Changes to a minibinder against a metagenomic rhodanese domain-containing protein

Target sequence: MGISQSMQKINFEDMQTAIKNPEIYLLINTLSDLEQGCLILNTVPASKEETIINHHMYSSKRIRIVIYGRNSSDDKIYKKYDQLIKLGFSNVFIYVGGMFEWLMLQDIYGYEEFPTTIKQLDFLKYKPPTRLNISLIEN

Starting binder: HRGETKEERSERLEKEAQKLQKRVNAVIEREKSGGKSDTREEARELKKELIRGVREAYESGDPDIEEAFELLFIKIKEAEREQ

This is the structural model for those sequences.
Amino acid sequence: MGISQSMQKINFEDMQTAIKNPEIYLLINTLSDLEQGCLILNTVPASKEETIINHHMYSSKRIRIVIYGRNSSDDKIYKKYDQLIKLGFSNVFIYVGGMFEWLMLQDIYGYEEFPTTIKQLDFLKYKPPTRLNISLIEN
Amino acid sequence: HRGETKEERSERLEKEAQKLQKRVNAVIEREKSGGKSDTREEARELKKELIRGVREAYESGDPDIEEAFELLFIKIKEAEREQ
Repeated sequence: MGISQSMQKINFEDMQTAIKNPEIYLLINTLSDLEQGCLILNTVPASKEETIINHHMYSSKRIRIVIYGRNSSDDKIYKKYDQLIKLGFSNVFIYVGGMFEWLMLQDIYGYEEFPTTIKQLDFLKYKPPTRLNISLIEN
Repeated sequence: HRGETKEERSERLEKEAQKLQKRVNAVIEREKSGGKSDTREEARELKKELIRGVREAYESGDPDIEEAFELLFIKIKEAEREQ
């Protein structure tokens, strides 16, 4: 049976809720292996993801899974989303802003409100690729 | 705001980015001139406005406007790191 459904996107307030409810929400990421040292708090490291997903695949596919990537241009989150849907998980969500947005918010509101596994002082390395950079402001 | 078209939203956000650019530039110039204590709070408030712009541009699917807000946020951060 073919299914057409809208991708479920969440905001940073929902991410804060997910962090506070680790028994309900499973957070996974699409950051590179070299970037696993700084994750949003309670995120499953990539090295443990397969084991944990397999556990839920055979126990309960109703667990809520939140996927985030490096920044808003990270296309790997959509591939991961499709994979989990095909495995039969029914509650899959995407935090589009990713680590870059989270770290911008941490800069504004502080670590307590936007926790990570370590403090990353140089969050600019997570920024999206520059596009055209014309007309609206610095041009 | 409620009921605006995508084009009207883009025009509004573009105007907001241009207004914020002026404030960002002014804050950075005041920091260079030694007004550090007064600029910290304004810089923080600007960052809040910029990230709201980033989020709203995400929702509208307008990546050029999203980039404009992001570049202004980055400009503040770069100025802070030079101190």

All structures and outcomes here express a computational prediction of the interface, and none was measured.

1. The first design made the binder changes E14D/A68P/F73L. E14 had touched target L136, A68 target I137, and F73 target M104, I108 and F123. The set was predicted to be severely damaging, and the start remained the baseline. No reliable pose emerged; proline probably disturbed helix 3, and leucine may have underfilled the ring's site.

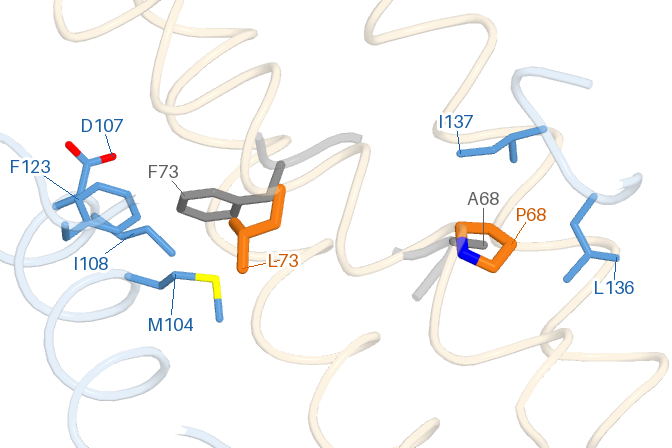
F73L and A68P overlaid on the baseline pose near target M104, I108, F123 and I137, with old side chains gray, new ones orange and target residues blue. Throughout, dashed lines are the polar contacts of just the one model drawn; the text goes by what most predictions agree on, which may be fewer bonds.

2. Before Q21R/P63E/K75R, Q21 lay against target I137 and hydrogen-bonded to its backbone, P63 grazed target R131, and K75 had no steady partner. Predicted affinity was lower. R21, E63 and R75 made backbone hydrogen bonds with target N139, R131 and I137, respectively, so the contacts left the decline unexplained.

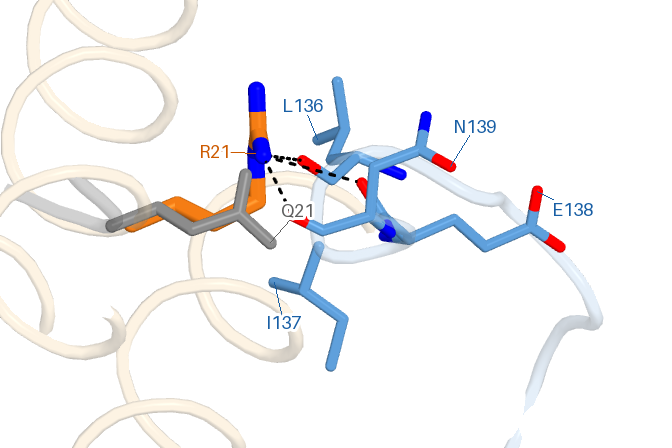
Q21R beside target I137 and N139.

3. K48V/Y58D/L71Y replaced K48, which rested on target I108 and Y109, Y58, which grazed target S72, and L71, which met target I137. This design was inferior by the score. Y71 added target I134, but V48 scarcely reached its partners and D58 had none, suggesting that shorter side chains cost helix 2 useful packing.

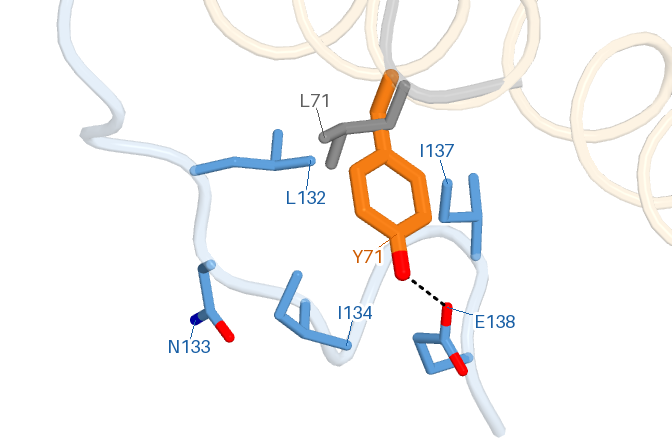
L71Y near target I134 and I137.

4. K47N/I51H/A68W altered K47, salt-bridged to target D107, I51, seated on target M104, L105 and I108, and A68, against target I137. Predicted affinity was much lower. The bridge vanished, H51 hydrogen-bonded to target E101, and W68 met target I134. Binder R44 and E66 lost their hydrogen bonds, perhaps because the added bulk displaced the helices.

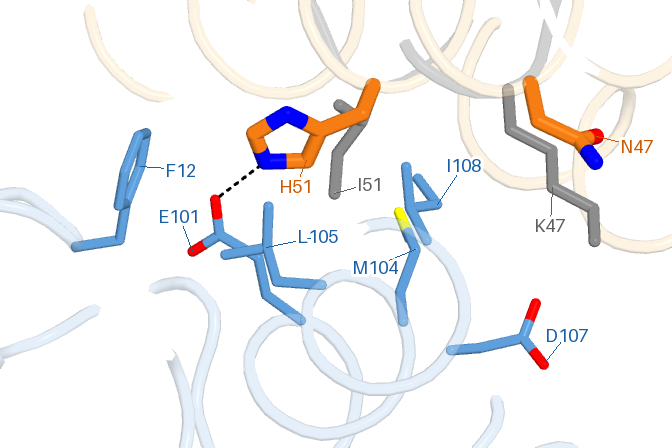
I51H and K47N with target E101, M104, D107 and I108.

5. In P63Y/I74L/R81Y, the old proline had grazed target R131, the isoleucine had contacted target F100, L124 and K127, and the arginine had paired with target D122. The result was far inferior by the score. The binder adopted another pose in which no new side chain held a steady contact, obscuring which change mattered.

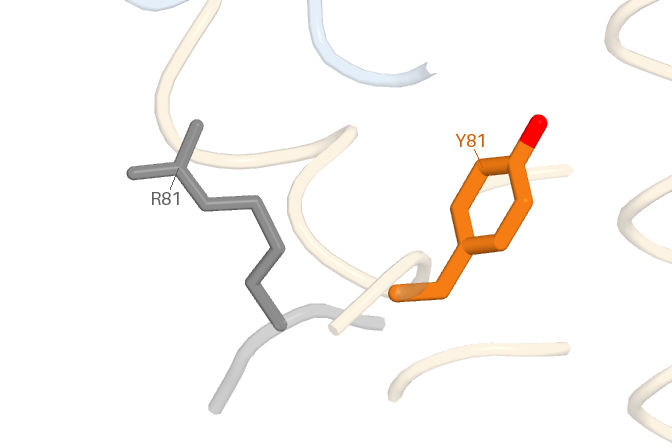
R81Y, with the earlier binder overlaid on this design's pose.

6. Of the residues changed in E11T/G35K/E70T, only E70 had steady partners, target F100 and P128. The combination was predicted to be advantageous and became the baseline. T70 kept target F100, T11 and K35 stayed unengaged, and binder R55 and Y58 gained contacts with target E101. A small, uncharged residue may suit that aromatic surface, although E70T was never tested alone.

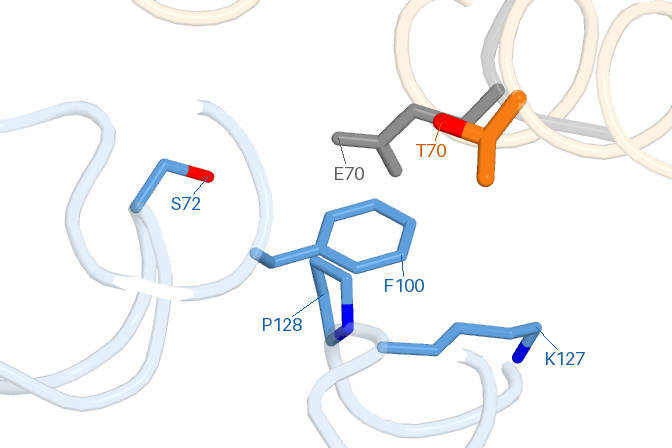
E70T beside target F100 and P128.

7. E14L/P63Y/E67M changed E14 on target L136, P63 on target R131, and E67 on target T130 and R131. It was predicted to be tolerated, and the baseline stood. L14 and Y63 kept those partners, while M67 lay on target P128 and T130. New packing possibly offset the loss of E67's hydrogen bond and binder D64's salt bridge to target R131.

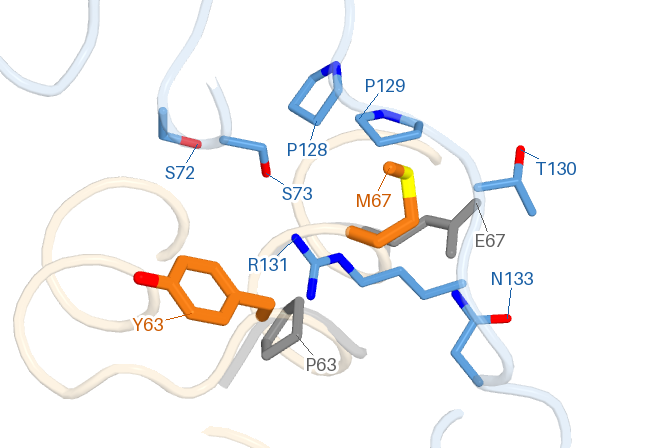
E67M and P63Y along target P128, T130 and R131.

8. E14V/K47Y/F73I replaced the residues touching target L136, bridging to target D107, and covering target M104, I108 and F123, respectively. Predicted affinity was far lower. The binder could not be placed reliably, plausibly because an ion pair and aromatic packing disappeared together.

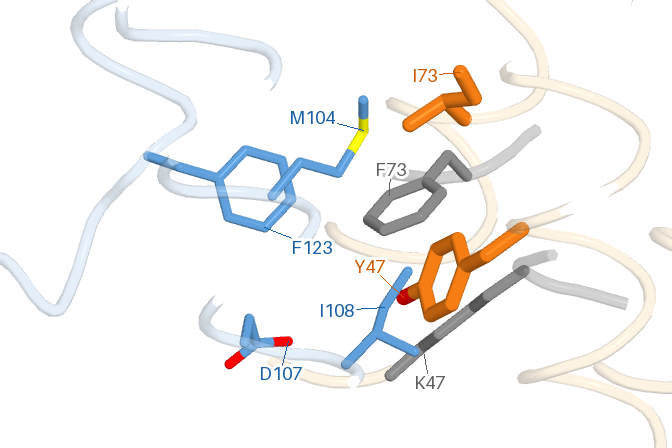
F73I and K47Y with target M104, D107, I108 and F123.

9. Before R44Q/P63E/D64R, R44 hydrogen-bonded to the backbone of target I108, while P63 and D64 held target R131, the latter through a salt bridge. The changes were predicted to be strongly damaging. Q44 lost the hydrogen bond, E63 disengaged, and R64 turned to target L132, possibly repelled by target R131.

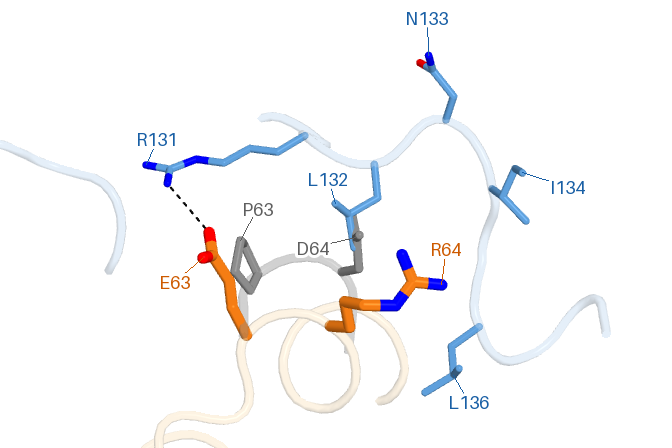
D64R and P63E near target R131 and L132.

10. R44Y/P63L/A68I changed R44, bonded to the target I108 backbone, P63, on target R131, and A68, on target L136 and I137. By the score it was inferior. Y44 offered only packing, L63 made glancing contacts, and I68 kept only target L136. The missing hydrogen bond and crowding at binder position 68 were both plausible causes.

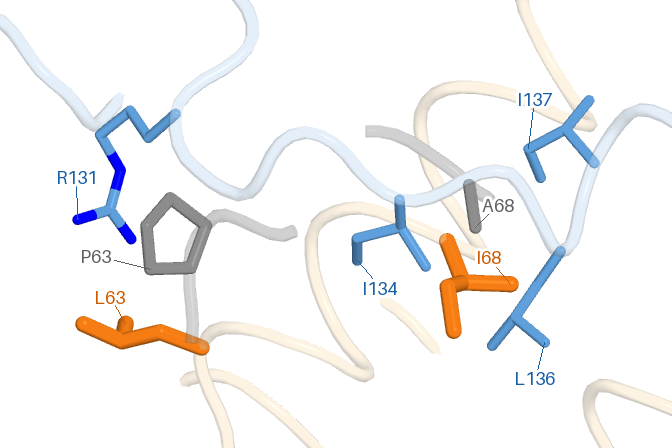
A68I and P63L with target R131, L136 and I137.

11. R55K/E66D/F73H replaced R55, against target F12 and E101, E66, hydrogen-bonded to target S72, and F73, on the hydrophobic patch around target M104. Severe damage was predicted. No dependable pose remained; histidine may have been too polar for the patch, and the shorter charged residues may have lacked reach.

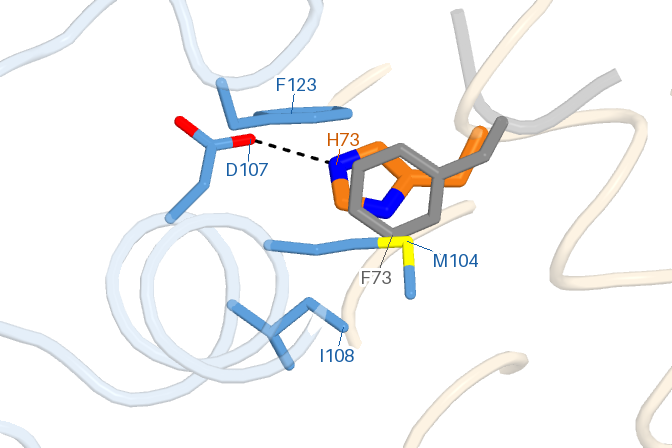
F73H beside target M104, I108 and F123.

12. In Q18I/K48L/F73L, Q18 had brushed target L136, K48 had lain on target I108 and Y109, and F73 had covered the neighbouring patch. This design was greatly inferior by the score. Its placement was uncertain, as with each earlier F73 replacement, which implicated the ring without isolating it.

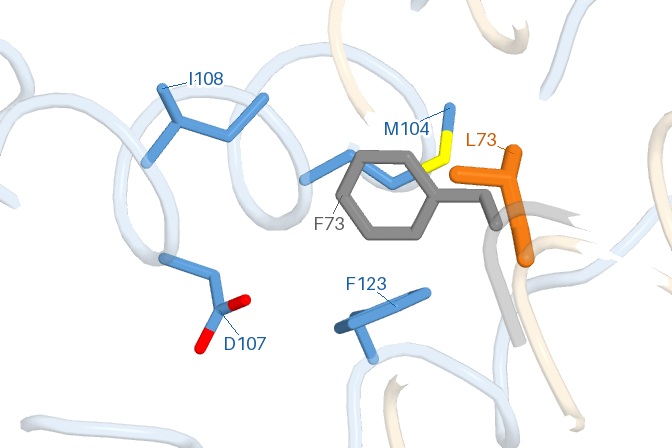
F73L with target M104, I108 and F123.

13. A17L/Y58R/I74V changed A17, barely reaching target I137, Y58, contacting target S72, V96, G97 and E101, and I74, on target L124 and K127. Predicted affinity was higher, making this the new baseline. L17 settled against target L136 and I137, R58 kept target V96 and salt-bridged to target E101, and V74 retained its predecessor's partners. Fuller hydrophobic packing and charge pairing may both have contributed.

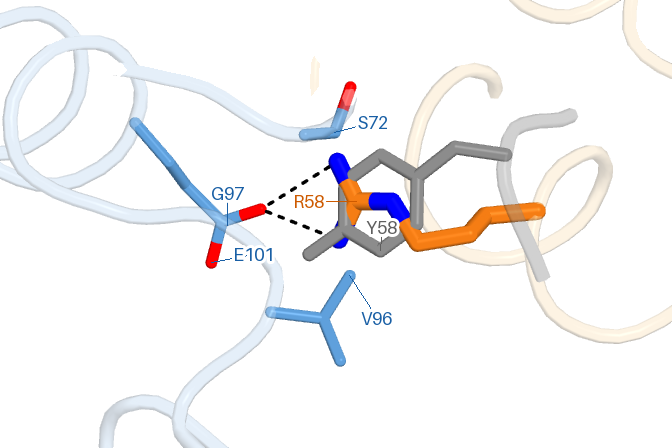
Y58R near target V96 and E101.

14. Before V24T/L71Q/E78A, V24 had no steady partner, L71 touched target I137, and E78 skimmed target L124. Predicted affinity was essentially unchanged, so the baseline stayed. Q71 still met target I137, suggesting that this contact could accept a polar side chain.

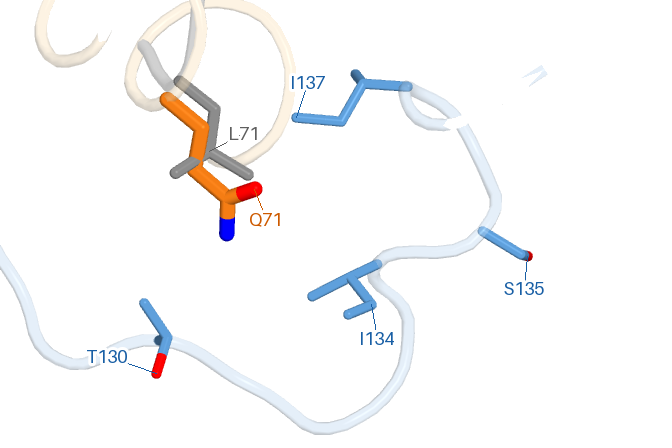
L71Q beside target I134 and I137.

15. E14Q/Q21N/K32R involved E14, now just brushing target L136, Q21, against target I137, and the unengaged K32. These changes were predicted to be tolerated but were not kept. N21 retained the packing and added a hydrogen bond to the target E138 backbone, apparently worth little.

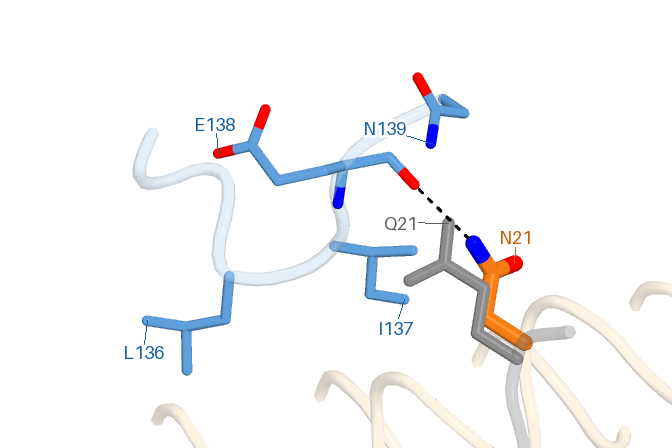
Q21N with target I137 and E138.

16. Q21N/I65L/R81L changed Q21 on target I137, I65 at the edge of target L136, and R81, salt-bridged to target D122. The design was comparable by the score, and the baseline remained. N21 again bonded to target E138, L65 engaged target L136, and the bridge disappeared. Either that bridge mattered little or the gains balanced it.

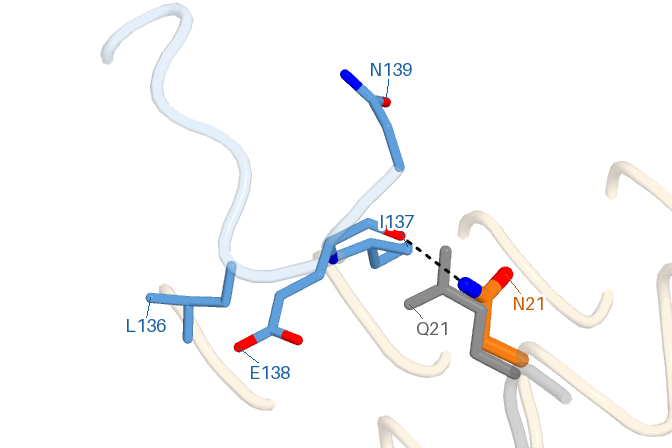
Q21N near target L136, I137 and E138.

17. K47Y/D64I/A68Q replaced K47 and D64, salt-bridged to target D107 and R131 respectively, and A68, on target L136. Predicted affinity was markedly lower. Y47 kept only target I108, I64 met target L132 and I134, and Q68 also moved to target I134. Lost charge pairing and added bulk probably outweighed the new packing.

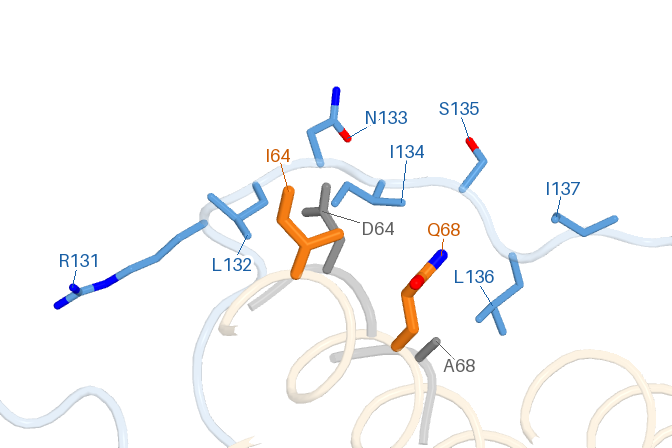
D64I and A68Q along target R131, L132, I134 and L136.

18. E67I/A68I/F73T altered E67, bonded to the target R131 backbone, A68, on target L136, and F73, on target M104, I108 and F123. It was predicted to be highly damaging. No credible pose was found; threonine was probably a poor substitute for the ring, and I68 may have crowded the target loop.

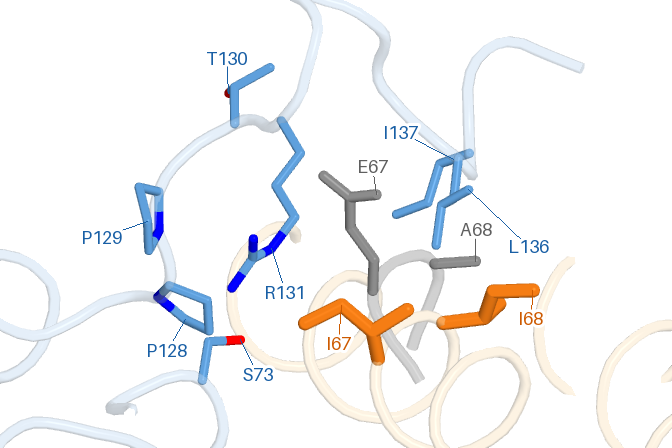
E67I and A68I near target T130, R131 and L136.

The best design was design 13, carrying E11T/A17L/G35K/Y58R/E70T/I74V. It was far superior to the start by the score, with a confidently predicted interface.

Final binder: HRGETKEERSTRLEKELQKLQKRVNAVIEREKSGKKSDTREEARELKKELIRGVREARESGDPDIEEAFTLLFVKIKEAEREQ

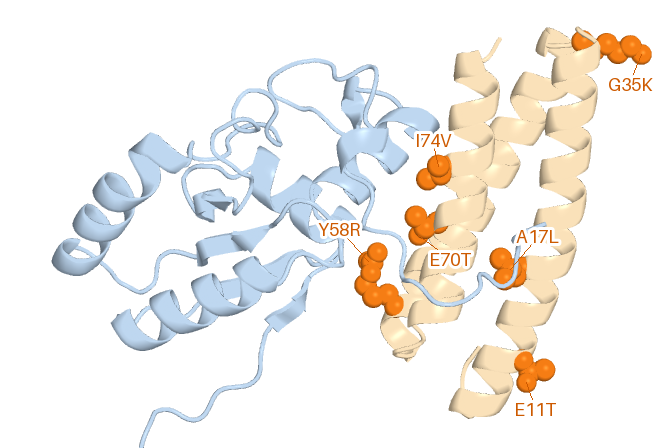
The final complex, with the target pale blue, the binder pale orange and side chains differing from the start as orange spheres.

Because changes always came in groups, preferences at single positions remained inferences. The predictions favored phenylalanine at binder position 73 against target M104, I108 and F123, with hydrophobic binder I51 nearby. They favored long, basic side chains along helix 2: R44 at the target I108 backbone, K47 at target D107, K48 over target Y109, R55 at target E13 and R58 at target E101. Along the target's C-terminal loop they favored hydrophobic L17 and small A68 by target L136, and acidic D64 by target R131, although that bridge was once lost without net cost. Compact T70 and V74 suited target F100 and L124, respectively, while binder positions 14, 21, 67, 71 and 81 accepted some variation. The predictions argued most consistently against replacing binder F73, putting proline or bulk at A68, or removing the basic side chains of R44, K47 and K48.